A helical protein surface that mixes hydrophobic and charged side chains poses a double problem: a binder has to cover the nonpolar parts without stranding a charge away from water or a partner. Here that surface belongs to an HTH hxlR-type domain-containing protein from Bacillales, and the binder is a nanobody. All structures and binding outcomes below are in silico predictions, not measurements.

Target sequence: MEANVEVVAERKCPIETVIHIVGGKWKPLILWHLLDSNKRFSELEKLIPEVTQKMLTQHLRELENNRLITRTIYPTVPIKVDYSLSEYGLTLVPVLKVMCAWGEIHNQMNSSVRVPARVGVQI

Starting nanobody: EVQLVESGGGLVQPGGSLTLSCAASGFSVSNAVMAWYRQAPGKKRELVAGIFPFDVTVYADSVKGRFTISRDNAKNSVYLQMNSLRAEDTAVYYCAANDLYRPSNKPFDYWGQGTLVTVSS

A model of the two together, with the target as the first chain:
């Protein structure tokens, strides 16, 4: 076996990395809501009412472990804690922004196609 | 200061053509998802066309084959060429932008004031 068996790293699209780290039902929404400002846990709960406290806690820990968000503790009485995009997490801004724009455009195309089945949502 | 300024609207007969322009300032259209929306009286605002980076375009079914969205990065502008116009195309047309490098949680960050297109039937 004298053939060049160099480990040619397979040129896979690392979209699987994105899915693993920021995919799922809740992680993209958490990150999306952090795009405009820091949020407390209770604010995130109100913005994502379908997520349980247990799931929100777990997802925030995972995002922090991947260095995408920062948990900040303020020395106040009572103690204040909020979450924000980290410096590394800010590299996701264009990604999240294009996903949101794409989703809005997709929804608009489907809404105009299904005129008789309008959901009755007023602008 | 960010601005989107539409122009080129007017009165046109059915089967006619118009070109709408959207001049952007305060951000680069090359870094944005740009879109045209329209709103007819008594109706909700609807997507007409969108253009992503690398000039990938999408169109509402009602306008496919008749309308063309384009971008001119040198003029920092977006255009909507409207051909074969119909009465149902009568609406106020709005330019919208999602600046991919501006942290925000909105589908589109900026909207113009609109330009009226009237197709007489």
């Amino acid at each position: 076996m004298e053939a060049n068996v160099e480990v040619v790293a397979e040129r896979k699209c690392p979209i699987e990395t994105v899915i693993h780290i920021v995919g799922g039902k809740w992680k993209p929404l958490i990150l999306w809501h952090l795009l405009d400002s820091n949020k407390r846990f209770s604010e995130l709960e109100k913005l994502i009412p379908e997520v349980t406290q247990k799931m929100l806690t777990q997802h925030l820990r995972e995002l922090e472990n991947n260095r995408l968000i920062t948990r900040t503790i303020y020395p106040t009485v009572p103690i204040k804690v909020d979450y924000s995009l980290s410096e590394y997490g800010l590299t996701l801004v264009p990604v999240l922004k294009v996903m949101c724009a794409w989703g809005e455009i997709h929804n608009q195309m489907n809404s105009s196609v299904r005129v008789p089945a309008r959901v009755g949502v007023q602008i | 200061e960010v601005q989107l300024v539409e122009s080129g609207g007017g009165l046109v007969q059915p089967g006619g053509s118009l070109t709408l322009s959207c001049a952007a300032s305060g951000f680069s259209v090359s870094n944005a998802v740009m879109a045209w929306y329209r709103q007819a009286p008594g109706k909700k605002r609807e997507l007409v066309a969108g253009i992503f980076p690398f000039d990938v375009t999408v169109y509402a079914d009602s306008v496919k084959g008749r309308f063309t969205i384009s971008r001119d990065n040198a003029k920092n502008s977006v255009y909507l060429q409207m051909n074969s116009l119909r009465a149902e195309d009568t609406a106020v047309y709005y330019c919208a932008a999602n600046d991919l490098y501006r942290p925000s949680n909105k589908p589109f960050d900026y909207w113009g004031q609109g330009t009226l297109v009237t197709v007489s039937s």

Numbering runs sequentially along each chain, following no antibody scheme. Each design is compared with the reference, the best design so far, which is initially the starting nanobody.

## Design 1: N98L

N98, in the binder's CDR3, rests against target A101. Its replacement by leucine weakens predicted affinity, and no reliable pose emerges. Leucine may be too bulky here, or the polar amide may be needed.

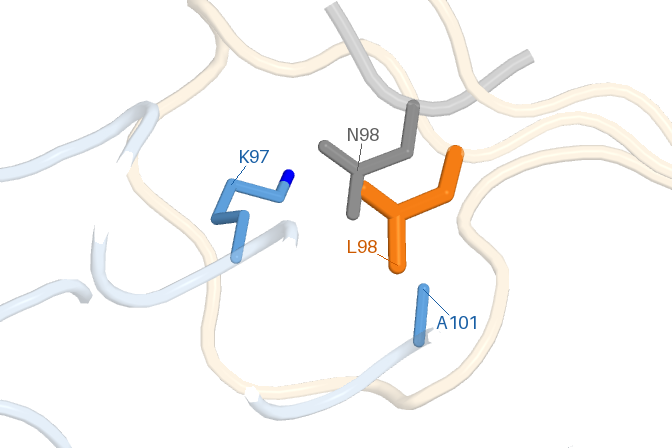
N98L beside target K97 and A101, with the old side chain gray, the new one orange and target residues blue. Here and below, any dashes link polar atoms that lie close in one sampled model; a bond that most other predictions lack is treated as absent in the text.

## Design 2: V58Q

The binder is changed by V58Q in CDR2, where valine only grazes target I105 and M109. What follows for predicted binding is no net effect. Glutamine settles against target I105, apparently to little advantage.

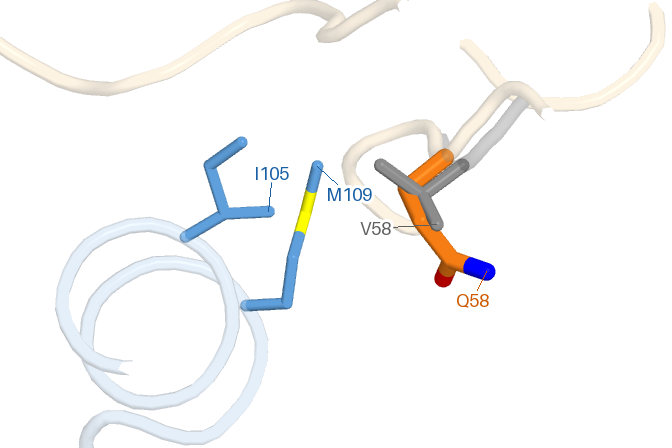
V58Q with target I105 and M109.

## Design 3: V33F

V33 in CDR1 contacts target A101. If edited by V33F, the binder is expected to bind about as strongly. The ring also reaches target I105, as does binder V58, and binder N98 gains hydrogen bonds to target K97. Packing is lost from binder F52, N98 and P107 to target W102, A101 and C100, respectively, so gains and losses may cancel.

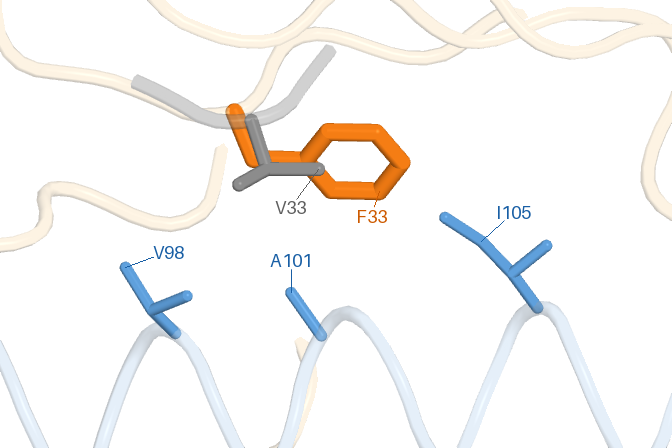
V33F with target V98, A101 and I105.

## Design 4: R102Y

The backbone of R102 in CDR3 hydrogen-bonds to target K97. With R102Y applied, modelled binding is maintained. Tyrosine keeps that bond, which presumably needs no particular side chain.

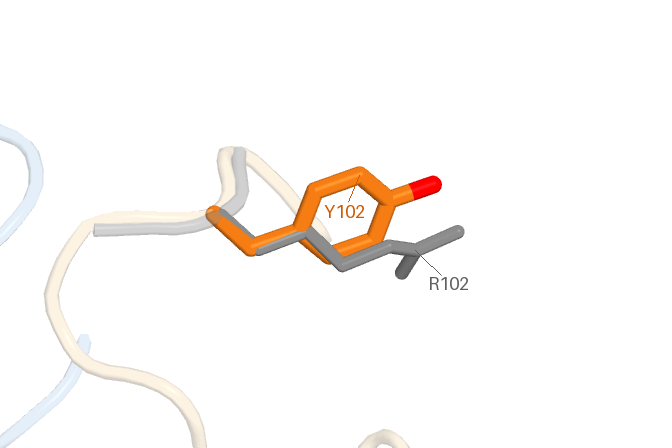
R102Y, with no target residue near enough to draw.

## Design 5: N98K

N98K puts lysine in place of the CDR3 asparagine lying against target A101. It sharply weakens predicted affinity and leaves the pose uncertain. A long, positive side chain probably fits poorly so near target K97.

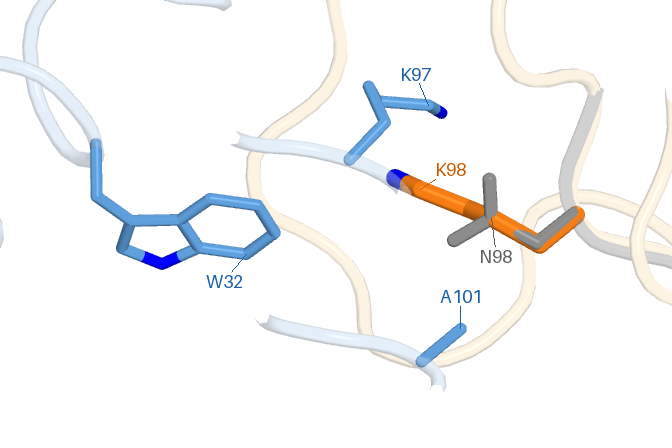
N98K laid onto the earlier design's pose, with target W32, K97 and A101.

## Design 6: S104W

The binder is changed by S104W, removing a CDR3 hydroxyl that hydrogen-bonds to target K97. The computed result is impaired binding, with no dependable pose to inspect. The large indole may not fit, and the lost bond may contribute.

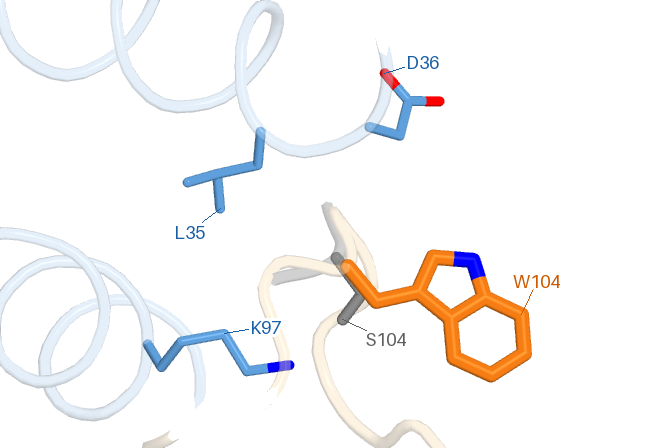
S104W with target L35, D36 and K97.

## Design 7: P107V

P107 in CDR3 lies against target C100 and E104. If edited by P107V, the binder is predicted to bind more strongly, and this becomes the reference. Valine keeps both partners. Binder N98 gains a hydrogen bond to the backbone of target K97, while binder F108 draws away from target E104 and I105. Removing the proline ring may let the loop settle more favorably.

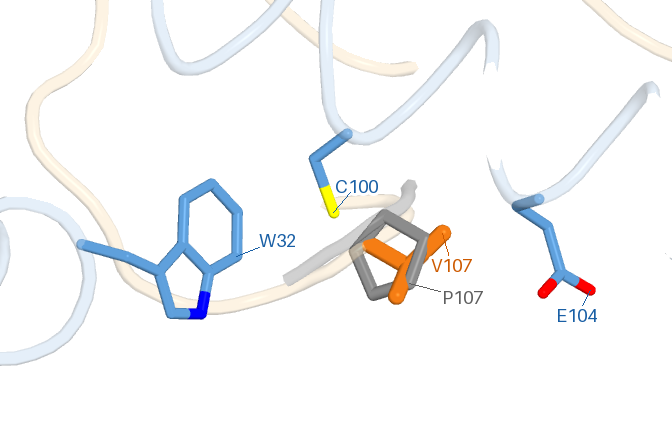
P107V with target W32, C100 and E104.

## Design 8: F108K

F108 in CDR3 now only brushes target E104. With F108K applied, predicted binding is reduced. Lysine forms a salt bridge with target E104, which binder Y37 also contacts, but binder N98 loses its bond to the backbone of target K97. The new ion pair may not repay that loss and the cost of shedding water.

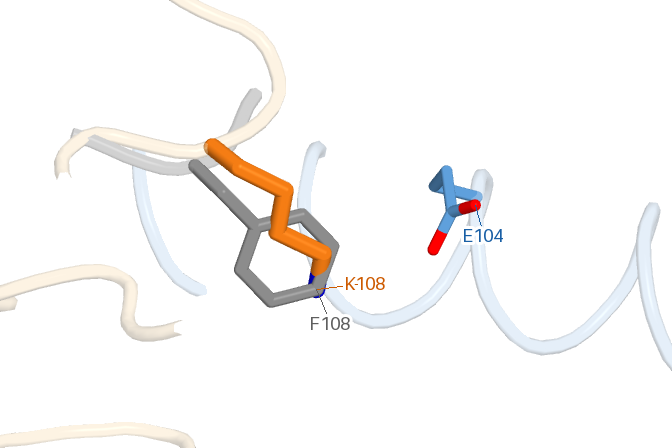
F108K with target E104.

## Design 9: N105I

N105 in CDR3 sits against target W32 and D36. Replacement by isoleucine leaves predicted affinity essentially as is. The same partners remain, while binder S104 loses its hydrogen bond to target K97. Added hydrophobicity seems to bring no net benefit.

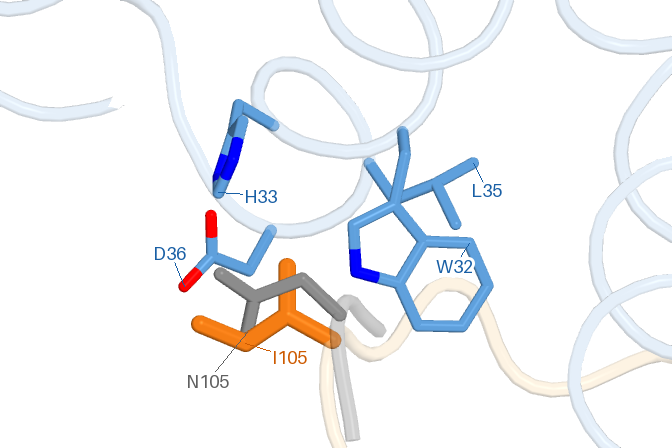
N105I with target W32, H33, L35 and D36.

## Design 10: Y59L

The binder is changed by Y59L in CDR2, where tyrosine scarcely reaches target M109. No net effect on binding is predicted. Leucine's contact is equally faint, suggesting a peripheral position.

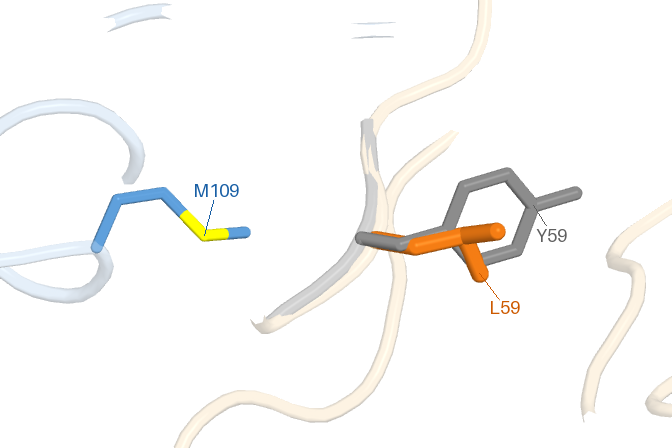
Y59L with target M109, the old binder laid onto the new pose.

## Design 11: R102Y

In the reference carrying P107V, binder R102 still bonds to target K97 through its backbone. Edited by R102Y, this binder is expected to bind about as strongly. The bond persists, again suggesting that the side chain contributes little.

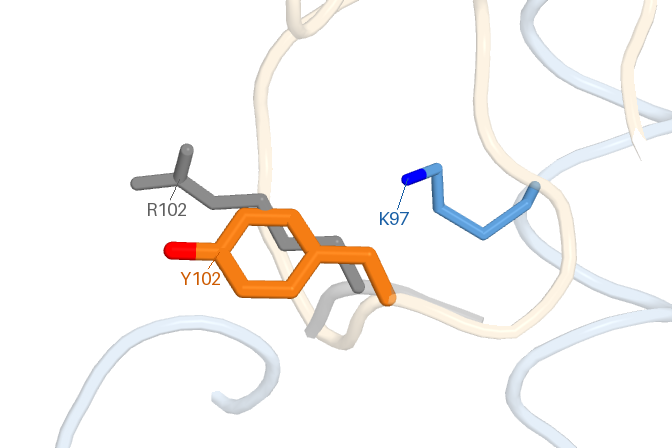
R102Y with target K97.

## Design 12: Y59R

Binder Y59 makes only glancing contact with target M109. With Y59R applied, computed binding is maintained. Arginine also just skims that methionine, probably too lightly for its chemistry to matter.

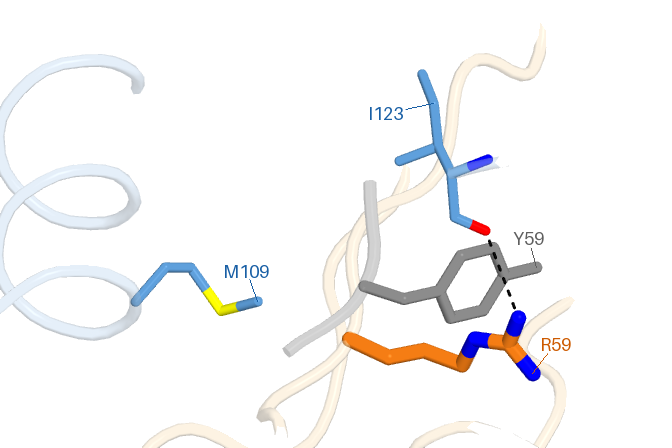
Y59R with target M109 and I123.

## Design 13: N98W

Binder N98 now nestles against target K97 and A101 and hydrogen-bonds to that lysine's backbone. N98W greatly weakens predicted affinity, and the binder cannot be placed with confidence. Leucine, lysine and tryptophan are all larger than asparagine and lack its amide, so both size and hydrogen bonding plausibly matter.

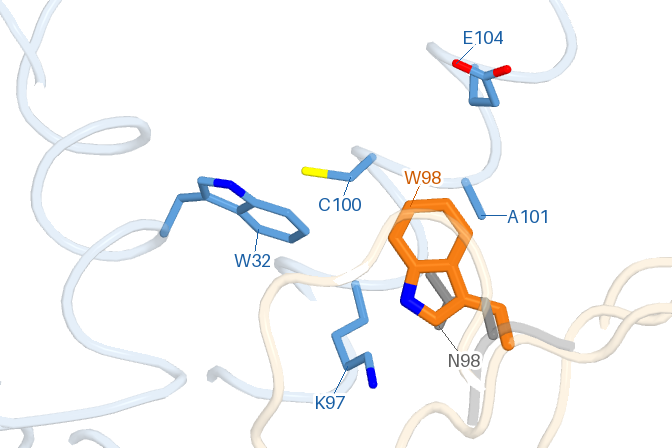
N98W with target W32, K97, C100, A101 and E104.

## Design 14: L100M

The binder is changed by L100M in CDR3, where leucine covers target P94, K97 and V98. What follows is no clear change in modelled binding. Methionine retains target P94 and V98. Target K97 loses hydrogen bonds to the backbones of binder D99 and R102 but gains binder K106 as a backbone partner, which may compensate.

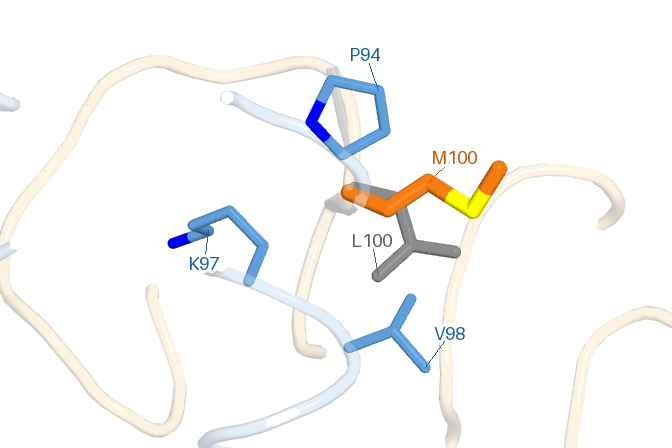
L100M with target P94, K97 and V98.

## Design 15: S104T

Binder S104 hydrogen-bonds to target K97. If edited by S104T, the binder is predicted to hold about as strongly. Threonine preserves the bond, although the backbone of binder D99 loses its own to that lysine. A small hydroxyl side chain appears to fit where tryptophan does not.

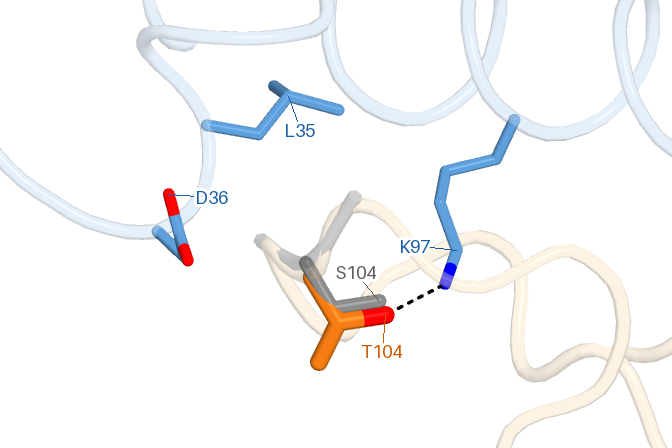
S104T with target L35, D36 and K97.

## Design 16: N105P

Binder N105 contacts target W32 and D36. With N105P applied, predicted binding is enhanced, and the replacement joins P107V in the reference. Proline keeps both partners. Binder S104 now bonds to target K97 through its backbone instead of its side chain, and binder D99 loses its backbone bond to that lysine. Since isoleucine makes the same packing contacts without benefit, proline may help by restraining the loop in a suitable shape.

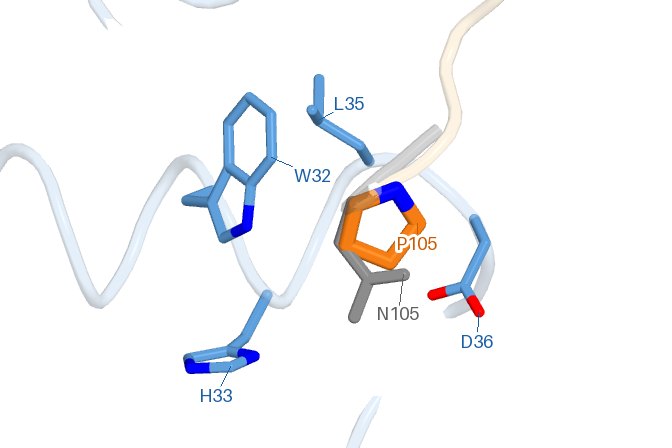
N105P with target W32, H33, L35 and D36.

## Design 17: V58D

V58 in CDR2 by now presses against target I105 and M109. V58D improves predicted affinity and is carried forward. Aspartate keeps only the contact with target M109 and gains no salt bridge or hydrogen bond, so the contacts do not explain the improvement.

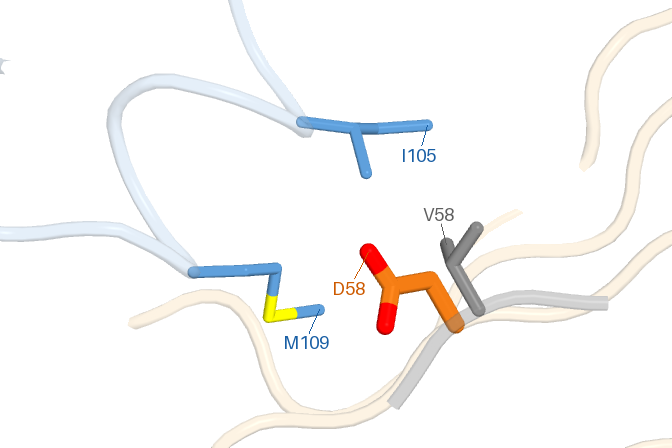
V58D with target I105 and M109.

## The resulting nanobody

The best design combines V58D, N105P and P107V. Its predicted binding is far better than that of the start, with moderate confidence in the modelled interface.

Final sequence: EVQLVESGGGLVQPGGSLTLSCAASGFSVSNAVMAWYRQAPGKKRELVAGIFPFDVTDYADSVKGRFTISRDNAKNSVYLQMNSLRAEDTAVYYCAANDLYRPSPKVFDYWGQGTLVTVSS

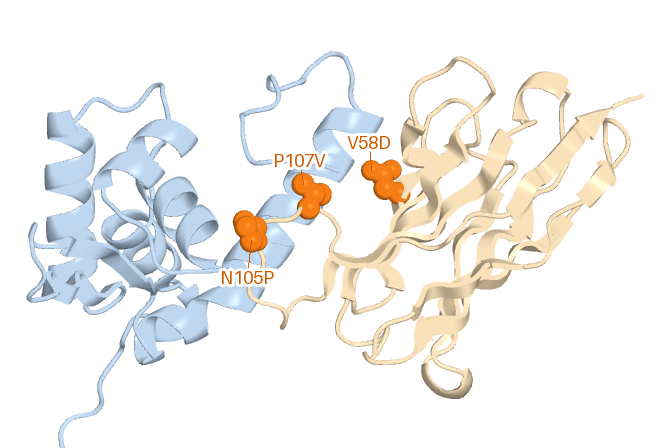
The whole final complex, with the target pale blue, the binder pale orange and side chains that differ from the start as orange spheres.

## What the predictions favor

The predictions favor a CDR3 that surrounds target K97 with polar partners. Binder D109 supplies a salt bridge, the backbone of binder S104 a hydrogen bond, and the amide of binder N98 a bond to the lysine's backbone. Asparagine is preferred at binder position 98, and serine or threonine suits 104.

Nonpolar packing surrounds this center. Leucine or methionine at binder position 100 covers target P94 and V98. Binder F52 meets target V98, W102 and I105, and binder L47 meets target I105, Q108 and M109, although neither binder residue is varied here. Loop shape also seems to count: proline is favored at binder position 105, against target W32 and D36, but valine is favored over proline at 107, against target C100 and E104. Aspartate is favored at binder position 58 for unclear reasons, while 33, 59 and 102 tolerate the replacements tried without gain.

In the binder, the predictions argue against larger side chains at 98, tryptophan at 104, and lysine at 108, even though that lysine makes a salt bridge.